Designing a nanobody against Streptomyces SsgG

The target is SsgG, a protein from Streptomyces sp. NRRL F-5122, and the sequence used may cover just one domain of it. The site consists of largely hydrophobic strands and their adjoining loops, with a few polar and charged residues among them.

The target sequence is: MGYPDLELNVCLTLAVTSDLQVRVPARFSYVCADPYAVQVSFHITSDRVVQWTFARELLDQGMTAATGIGDVRIAPIQPSLGRHFSIELKSPDGFARLEGPVAPIRAWIAKTHEAVPTGSETALLDLDRFLEERSGR

The binder is a 118-residue nanobody that starts as: QVQLQESGGGLVQAGGSLRLSCAGSGRIDSIYLVAWFRQAPGKEREFVSSIRFYDSKKVYRDSVKGRFTIARDNAANAVYLQMNSLKPEDTAVYYCAAVGLSPLAIYWGQGTQVTVSS

Predicted structure:
Amino acid sequence: MGYPDLELNVCLTLAVTSDLQVRVPARFSYVCADPYAVQVSFHITSDRVVQWTFARELLDQGMTAATGIGDVRIAPIQPSLGRHFSIELKSPDGFARLEGPVAPIRAWIAKTHEAVPTGSETALLDLDRFLEERSGR
Amino acid sequence: QVQLQESGGGLVQAGGSLRLSCAGSGRIDSIYLVAWFRQAPGKEREFVSSIRFYDSKKVYRDSVKGRFTIARDNAANAVYLQMNSLKPEDTAVYYCAAVGLSPLAIYWGQGTQVTVSS
């Protein structure tokens, strides 16, 4: 039985400086067949999409505390207010910091946990690996 | 390994003109926007002008509107800032920044000094 894709559309802001901010429509995606990961697609123009993949746990924890030691770092902005978060993306030649609202992200993460509870991820991943081996791909 | 390089700065008398250039090395598959900023001694970096690549929308800080013109040169893969009727208050280090789409990142140049003497 296949699991549904879970999507959230939200507008983020890319901060170049306090004087220059760029509106970035984003789509968060969760597929139960890849249960540890979330994908974020940044739709800056109608014909260009930039995609990042990172741990669901990183996104979840990042809504309440600074999380991440690698290329993706997520933290609440002014944690006592809890309304906004930042996501920092490192690449070999560059750096981007985006900001967004916490509430819709937390609600969406909760839906992913309803679909695949914490602790159940391994069972789904093992099934996917088994099917891939049998398909020869 | 995208690097931006500003050029065209220097010393000029009030009322004079300078043309700054922002040129990229390496590849950015697409650029969303290029912007100029400036920073005077003891002050915060401030926005000067930007050009959005897909529709060529130009934005200017109010204090430079009508004196500065931003333009891109498609052939040279460069963005220019033409600065006319320069005033001593335009004295600053000028920086270009680019918002790249592949990867999504902000790239900064090293800066070029503009000095306007009275």
């Amino acid at each position: 039985m296949g699991y549904p894709d879970l999507e959230l559309n939200v507008c983020l802001t890319l901060a170049v400086t306090s004087d220059l901010q760029v509106r970035v429509p984003a789509r968060f995606s969760y597929v139960c067949a890849d249960p540890y990961a979330v994908q974020v697609s940044f739709h800056i123009t109608s014909d260009r999409v930039v995609q990042w993949t990172f741990a669901r746990e990183l996104l979840d924890q990042g809504m309440t505390a600074a999380t991440g030691i690698g290329d993706v770092r997520i933290a609440p902005i002014q944690p006592s207010l809890g309304r906004h978060f930042s996501i920092e993306l490192k690449s070999p030649d560059g750096f981007a910091r985006l900001e967004g609202p916490v509430a819709p992200i937390r609600a969406w993460i909760a839906k992913t946990h309803e679909a695949v509870p914490t602790g159940s991820e391994t069972a789904l991943l093992d099934l996917d690996r088994f099917l891939e081996e049998r398909s020869g791909r | 390994q995208v690097q931006l390089q500003e050029s065209g700065g220097g010393l000029v008398q009030a009322g004079g003109s300078l043309r700054l250039s922002c040129a990229g090395s390496g590849r950015i598959d697409s650029i969303y926007l290029v912007a100029w900023f400036r920073q005077a001694p003891g002050k915060e970096r401030e926005f000067v002008s930007s050009i959005r690549f897909y529709d060529s929308k130009k934005v200017y800080r109010d204090s430079v509107k009508g004196r500065f013109t931003i333009a891109r040169d498609n052939a040279a893969n460069a963005v220019y800032l033409q600065m006319n009727s320069l005033k001593p208050e335009d004295t600053a280090v000028y920086y270009c920044a680019a918002v790249g789409l592949s990867p999504l990142a902000i790239y900064w140049g090293q800066g070029t000094q503009v000095t306007v003497s009275s």

Numbering runs sequentially along each chain, with no antibody scheme. Every structure and effect described here comes from computer prediction, not from measurement.

In the starting model, the binder's CDR3 loop lies across the target strands carrying Leu14, Phe42, Val50 and Phe95. Its CDR1 reaches target Val22, Ile44, Thr45 and Arg48, while framework residues meet the stretch from Val16 to Leu20. Each variant is made from the best design so far, the current lead, and compared with it.

What happens with V99M, which puts a longer, flexible side chain in CDR3? The variant is predicted to bind more weakly and is dropped. Binder Val99 packs against target Leu14, whereas with methionine the binder cannot be placed reliably. Both residues are hydrophobic, so length or shape is the likely problem.

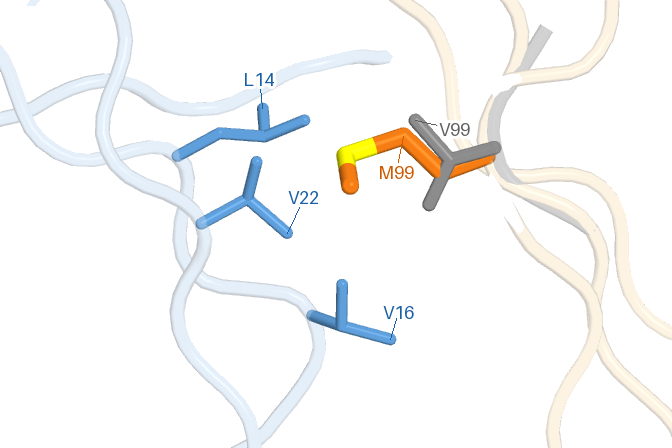
V99M laid onto the earlier pose near target Leu14, Val16 and Val22, with the old side chain gray, the new one orange and target residues blue. In every panel, a dashed line is a polar contact in that particular model; some don't hold up in repeat predictions, and the text doesn't count them.

How does I106W, a large aromatic swap in CDR3, fare? It ranks worse. Binder Ile106 rests on target Leu14 and Val16, and its backbone hydrogen-bonds to that of target Phe95. The tryptophan variant has no dependable pose, perhaps because the ring is too bulky for a position held so close to the target strand.

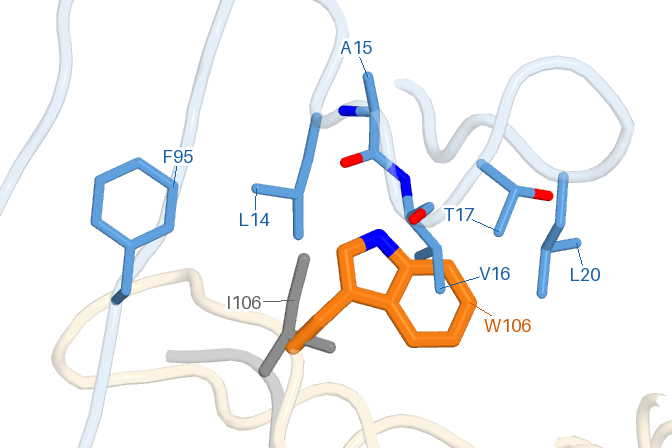
I106W laid onto the earlier pose, near target Leu14, Val16 and Phe95.

Does D29G, which removes a negative charge from CDR1, matter? Predicted affinity hardly moves, and the starting design stays in the lead. Binder Asp29 only grazes target Arg48, and glycine makes no lasting contact. Binder Pro103 also leaves target Ser91, so neither contact seems to contribute much.

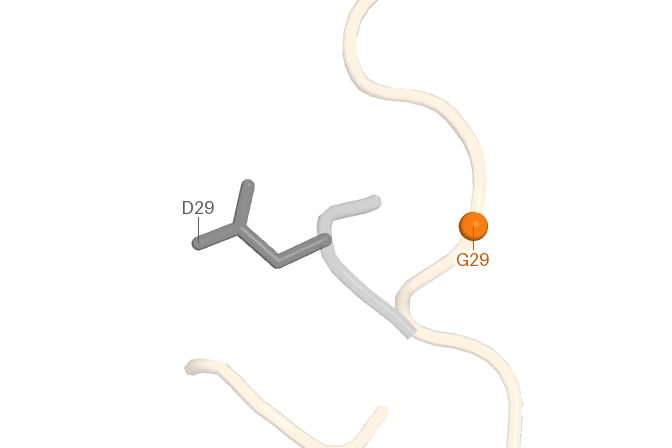
D29G with the old binder laid onto the new pose, and no target residue close enough to draw.

What about A35I, which enlarges a small CDR1 residue? The predicted effect is negative. Binder Ala35 just brushes target Leu20, and isoleucine leaves the binding pose uncertain. The branched side chain may crowd the target or the nanobody's own neighboring residues.

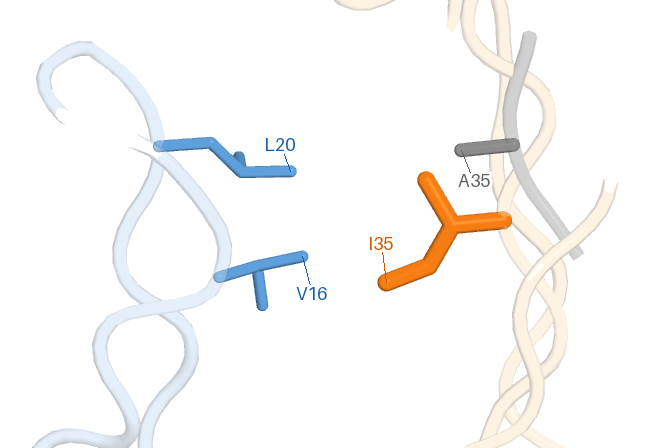
A35I beside target Val16 and Leu20.

What does an aromatic ring do in CDR3, with L101F? The variant ranks about level with the current lead and is not kept. Phenylalanine lies against target Ile44 and Arg48 just as leucine does, while binder Ser30 loses its hydrogen bond to Arg48. The ring fits but finds no new partner.

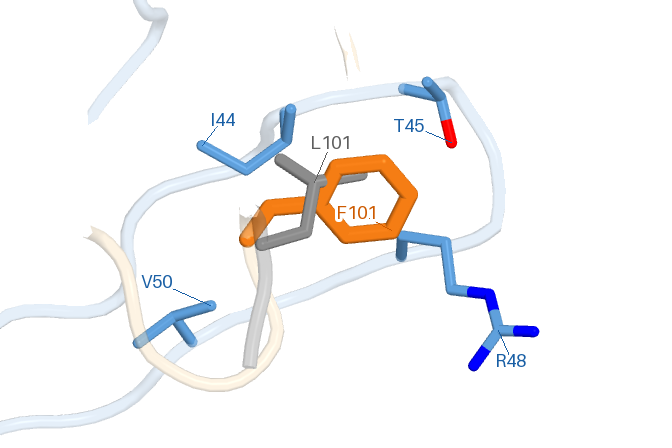
L101F near target Ile44, Thr45, Arg48 and Val50.

How does Y107R, a positive charge at the end of CDR3, compare? Predicted binding is essentially unchanged, so tyrosine stays. Binder Tyr107 lies on target Asp93 and Gly94. Arginine keeps the Asp93 contact and hydrogen-bonds to its backbone, and binder Pro103 now touches Asp93 too. No salt bridge appears despite the opposite charges, and the exchange seems an even one.

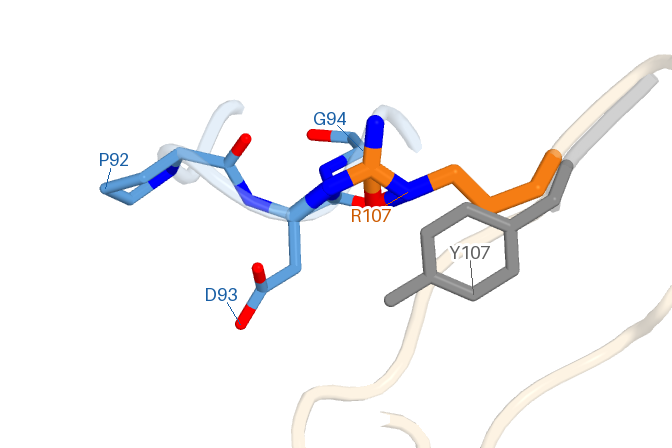
Y107R beside target Pro92, Asp93 and Gly94.

What follows from A105L, a larger hydrophobic residue in CDR3? The variant is predicted to bind more tightly and becomes the current lead. Alanine reaches only target Gly94, but leucine spreads over Leu89, Gly94, Phe95 and Ala96. Covering this nonpolar surface probably outweighs the contacts lost between binder Leu101 and target Arg48, and binder Pro103 and target Ser91.

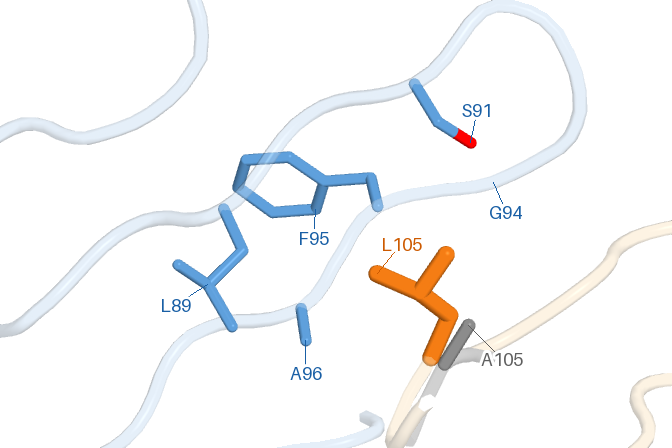
A105L among target Leu89, Ser91, Gly94, Phe95 and Ala96.

What is the effect of Y32G, which strips a side chain from CDR1? Predicted affinity decreases sharply. Binder Tyr32 covers target Val22, Ile44 and Thr45, and without it the model finds no convincing arrangement. Glycine presumably leaves that patch bare and may loosen the loop as well.

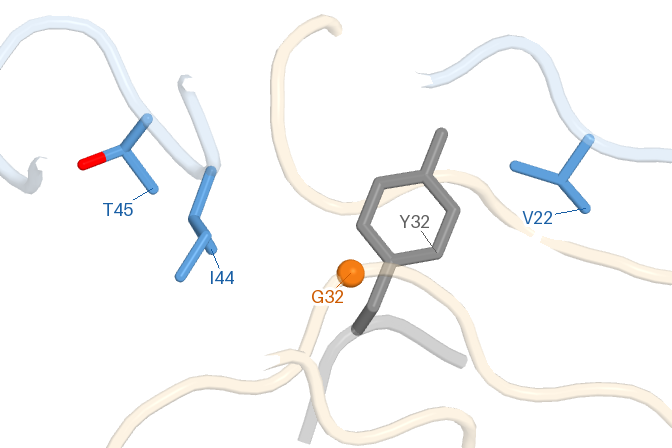
Y32G near target Val22, Ile44 and Thr45.

And Y32R, which puts a long, charged side chain in the same place? This variant also ranks far worse, again without a trustworthy pose. Arginine offers length, but it brings a positive charge to the largely nonpolar patch that tyrosine covers, close to target Arg48. Together, the two swaps suggest that this position needs a broad, uncharged packing surface.

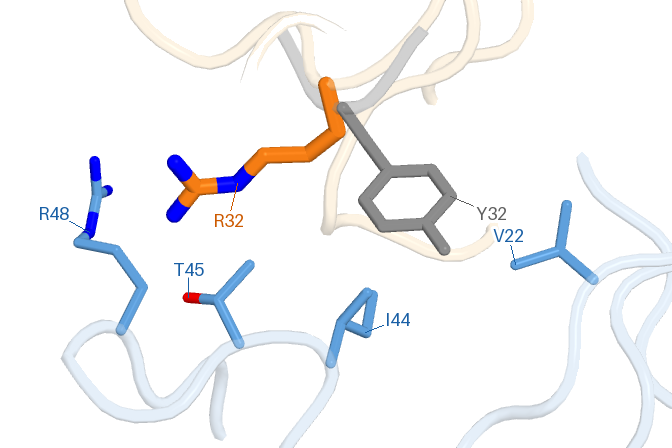
Y32R laid onto the earlier pose, near target Val22, Ile44, Thr45 and Arg48.

How does S102E, an added negative charge in CDR3, turn out? The predicted effect is positive, and the swap is carried forward. Neither serine nor glutamate holds a steady contact with the target, so contacts do not explain the gain. A longer-range attraction to target Arg48 is one possibility.

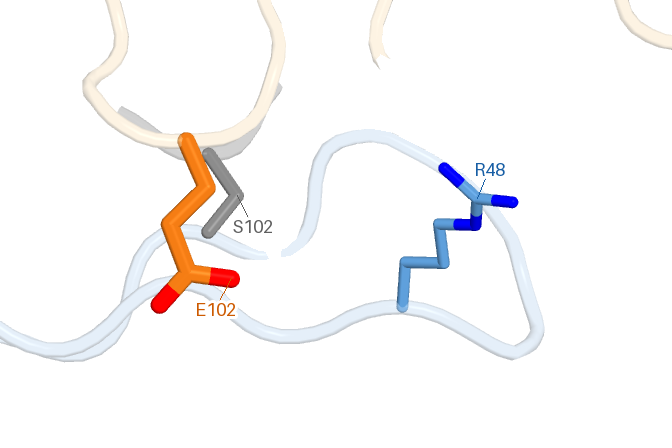
S102E shown with target Arg48.

What about P103D, which replaces the proline next door with another acid? Predicted affinity increases, making this the current lead. Proline has no persistent contact at this stage, while aspartate lightly touches target Val50 and Trp52, and binder Leu104 regains its packing on Val50. Removing the rigid proline may let the loop settle against this strand.

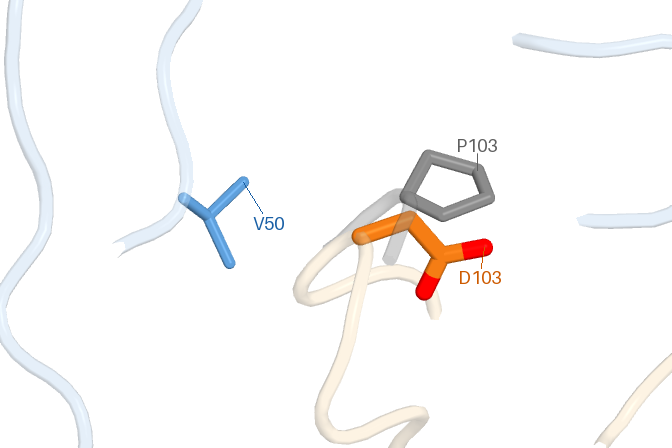
P103D beside target Val50.

What does an acid do further along CDR3, with I106D? The variant is predicted to bind much more weakly, and its pose is unresolved. Aspartate would put a charge where isoleucine meets target Leu14 and Val16, beside the backbone bond to Phe95. Shielding a charge from water there is probably costly.

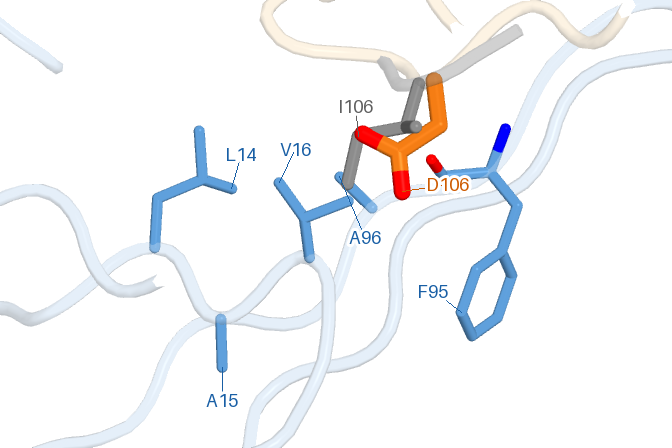
I106D near target Leu14, Val16, Phe95 and Ala96.

How does the double CDR3 swap L101E/L105Y perform? It ranks about the same, and neither change is kept. Binder Leu101 is by now back against target Arg48, and glutamate adds a salt bridge to that packing. Tyrosine keeps the contacts of Leu105 and also packs and hydrogen-bonds with target Ser91. However, binder Gln1 loses a hydrogen bond to target Asp93, and binder Tyr107 leaves Asp93 and Gly94. Gains and losses may cancel, though the separate effects of the swaps are unknown.

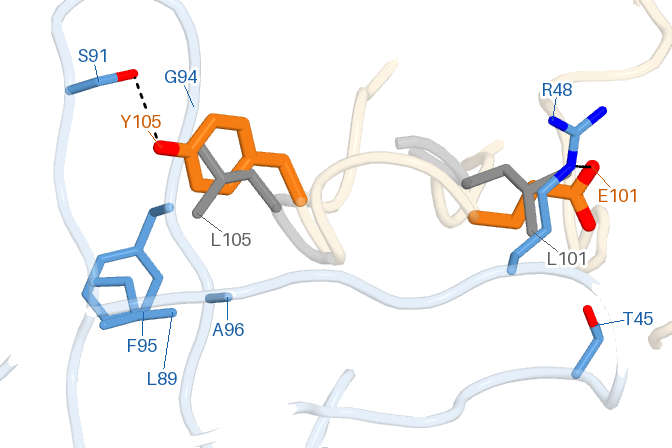
L101E/L105Y with target Arg48, Leu89, Ser91, Gly94 and Phe95.

What comes of L104I, which only moves a branch within a CDR3 side chain? The variant ranks better and takes over as the current lead. Leucine touches target Phe42, Ile44 and Val50, and isoleucine trades Ile44 for Val24. Its shape seems to suit this hydrophobic pocket better, even though binder Gln1 loses its hydrogen bond to target Asp93.

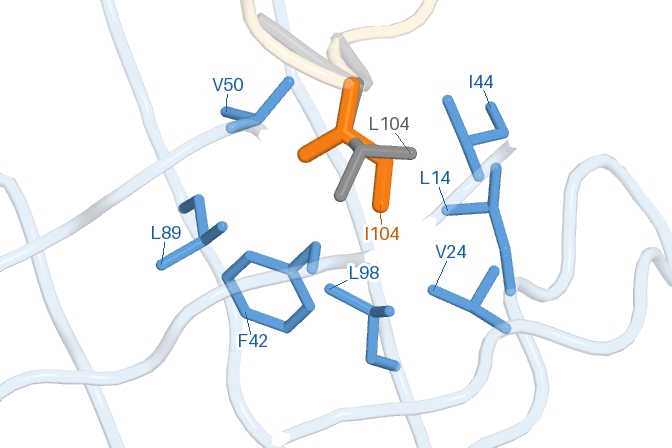
L104I among target Val24, Phe42, Ile44 and Val50.

What happens when two CDR3 positions change together in V99I/I106T? Tighter binding is predicted, and both swaps are kept. Binder Ile99 extends valine's reach from target Leu14 to Val16. Binder Thr106 gives up isoleucine's packing on those same residues but preserves the backbone bond to target Phe95. One side chain may be taking over from the other, though neither swap can be credited alone. Unlike the methionine, tryptophan and aspartate tried here, both new residues branch next to the backbone, a shape that favors extended strands.

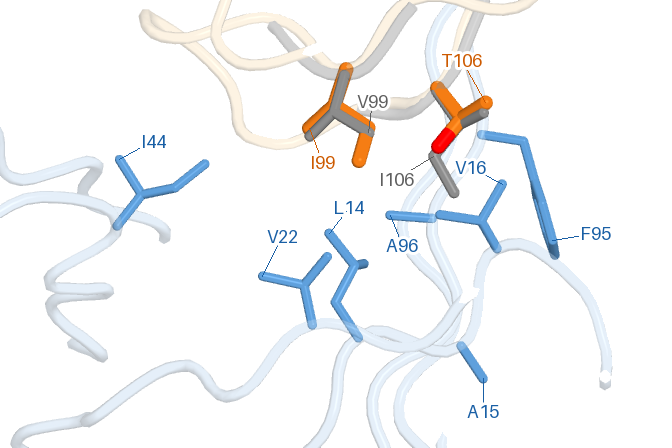
V99I/I106T near target Leu14, Val16 and Phe95.

How does I104R, a positive charge in mid-CDR3, fare? The predicted effect is strongly negative. Binder Ile104 sits against target Val24, Phe42 and Val50, and with arginine no credible pose emerges. That pocket is likely a poor home for a long, charged side chain.

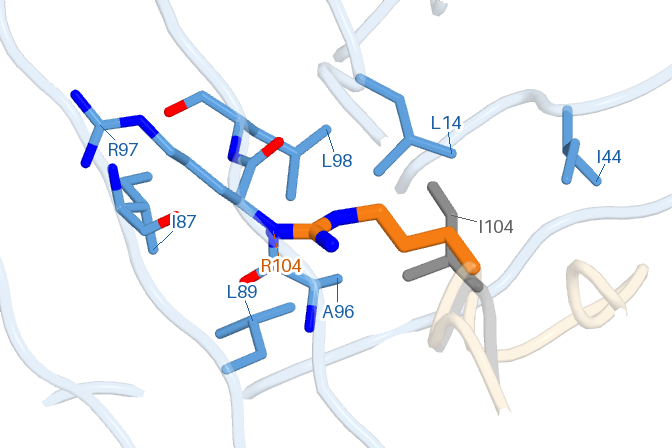
I104R laid onto the earlier pose, near target Leu14, Ile44, Leu89 and Leu98.

What does S30D, an extra acid in CDR1, bring? Predicted affinity stays about where it is, and serine remains. Binder Ser30 no longer has a steady contact, whereas aspartate forms a salt bridge with target Arg48. If the pair is exposed, competition from water could explain why it adds so little.

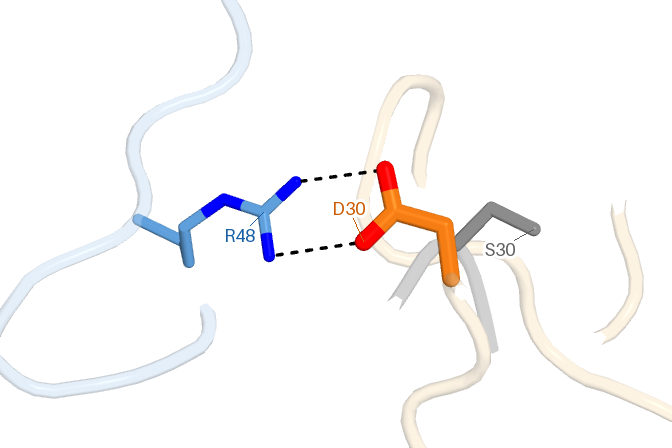
S30D beside target Arg48.

And S56D, the same swap in CDR2? The predicted effect is neutral, and the current lead stands. Neither residue engages the target consistently, which fits a position outside the interface.

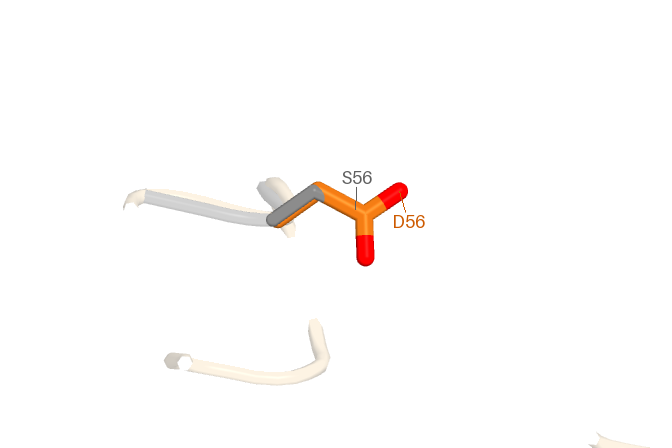
S56D, with no target residue close enough to draw.

The best design overall carries V99I/S102E/P103D/L104I/A105L/I106T, all in CDR3. It is predicted to bind far more tightly than the start, with a confidently modelled interface. In that model, binder Asp103 makes a backbone hydrogen bond with target Trp52, which binder Leu105 also touches.

Its sequence is: QVQLQESGGGLVQAGGSLRLSCAGSGRIDSIYLVAWFRQAPGKEREFVSSIRFYDSKKVYRDSVKGRFTIARDNAANAVYLQMNSLKPEDTAVYYCAAIGLEDILTYWGQGTQVTVSS

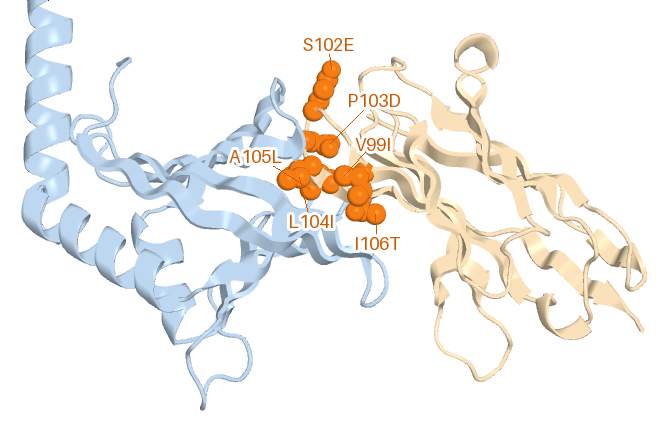
The final complex, with the target pale blue, the binder pale orange and side chains that differ from the start as orange spheres.

The predictions favor a binder that covers this target's hydrophobic strands with well-fitted side chains. Binder position 32 wants a broad, uncharged residue such as tyrosine over target Val22, Ile44 and Thr45. Position 104 prefers isoleucine against target Val24, Phe42 and Val50, and position 105 does well with leucine across Leu89 and Gly94 to Ala96. Positions 99 and 106 suit compact, branched residues, with isoleucine on target Leu14 and Val16 paired with threonine holding the backbone bond to Phe95. Acids are favored at 102 and 103, although their charge may not be the reason. Binder framework residues Phe37, Phe47 and Trp108, never varied, complete the interface on target Thr17, Asp19 and Leu20.

The predictions argue against glycine or arginine at binder position 32, isoleucine at 35, methionine at 99, arginine at 104, and tryptophan or aspartate at 106. Variants that add salt bridges to target Arg48 or a hydrogen bond to Asp93 bring no clear predicted gain, so the shape of the hydrophobic packing deserves attention first.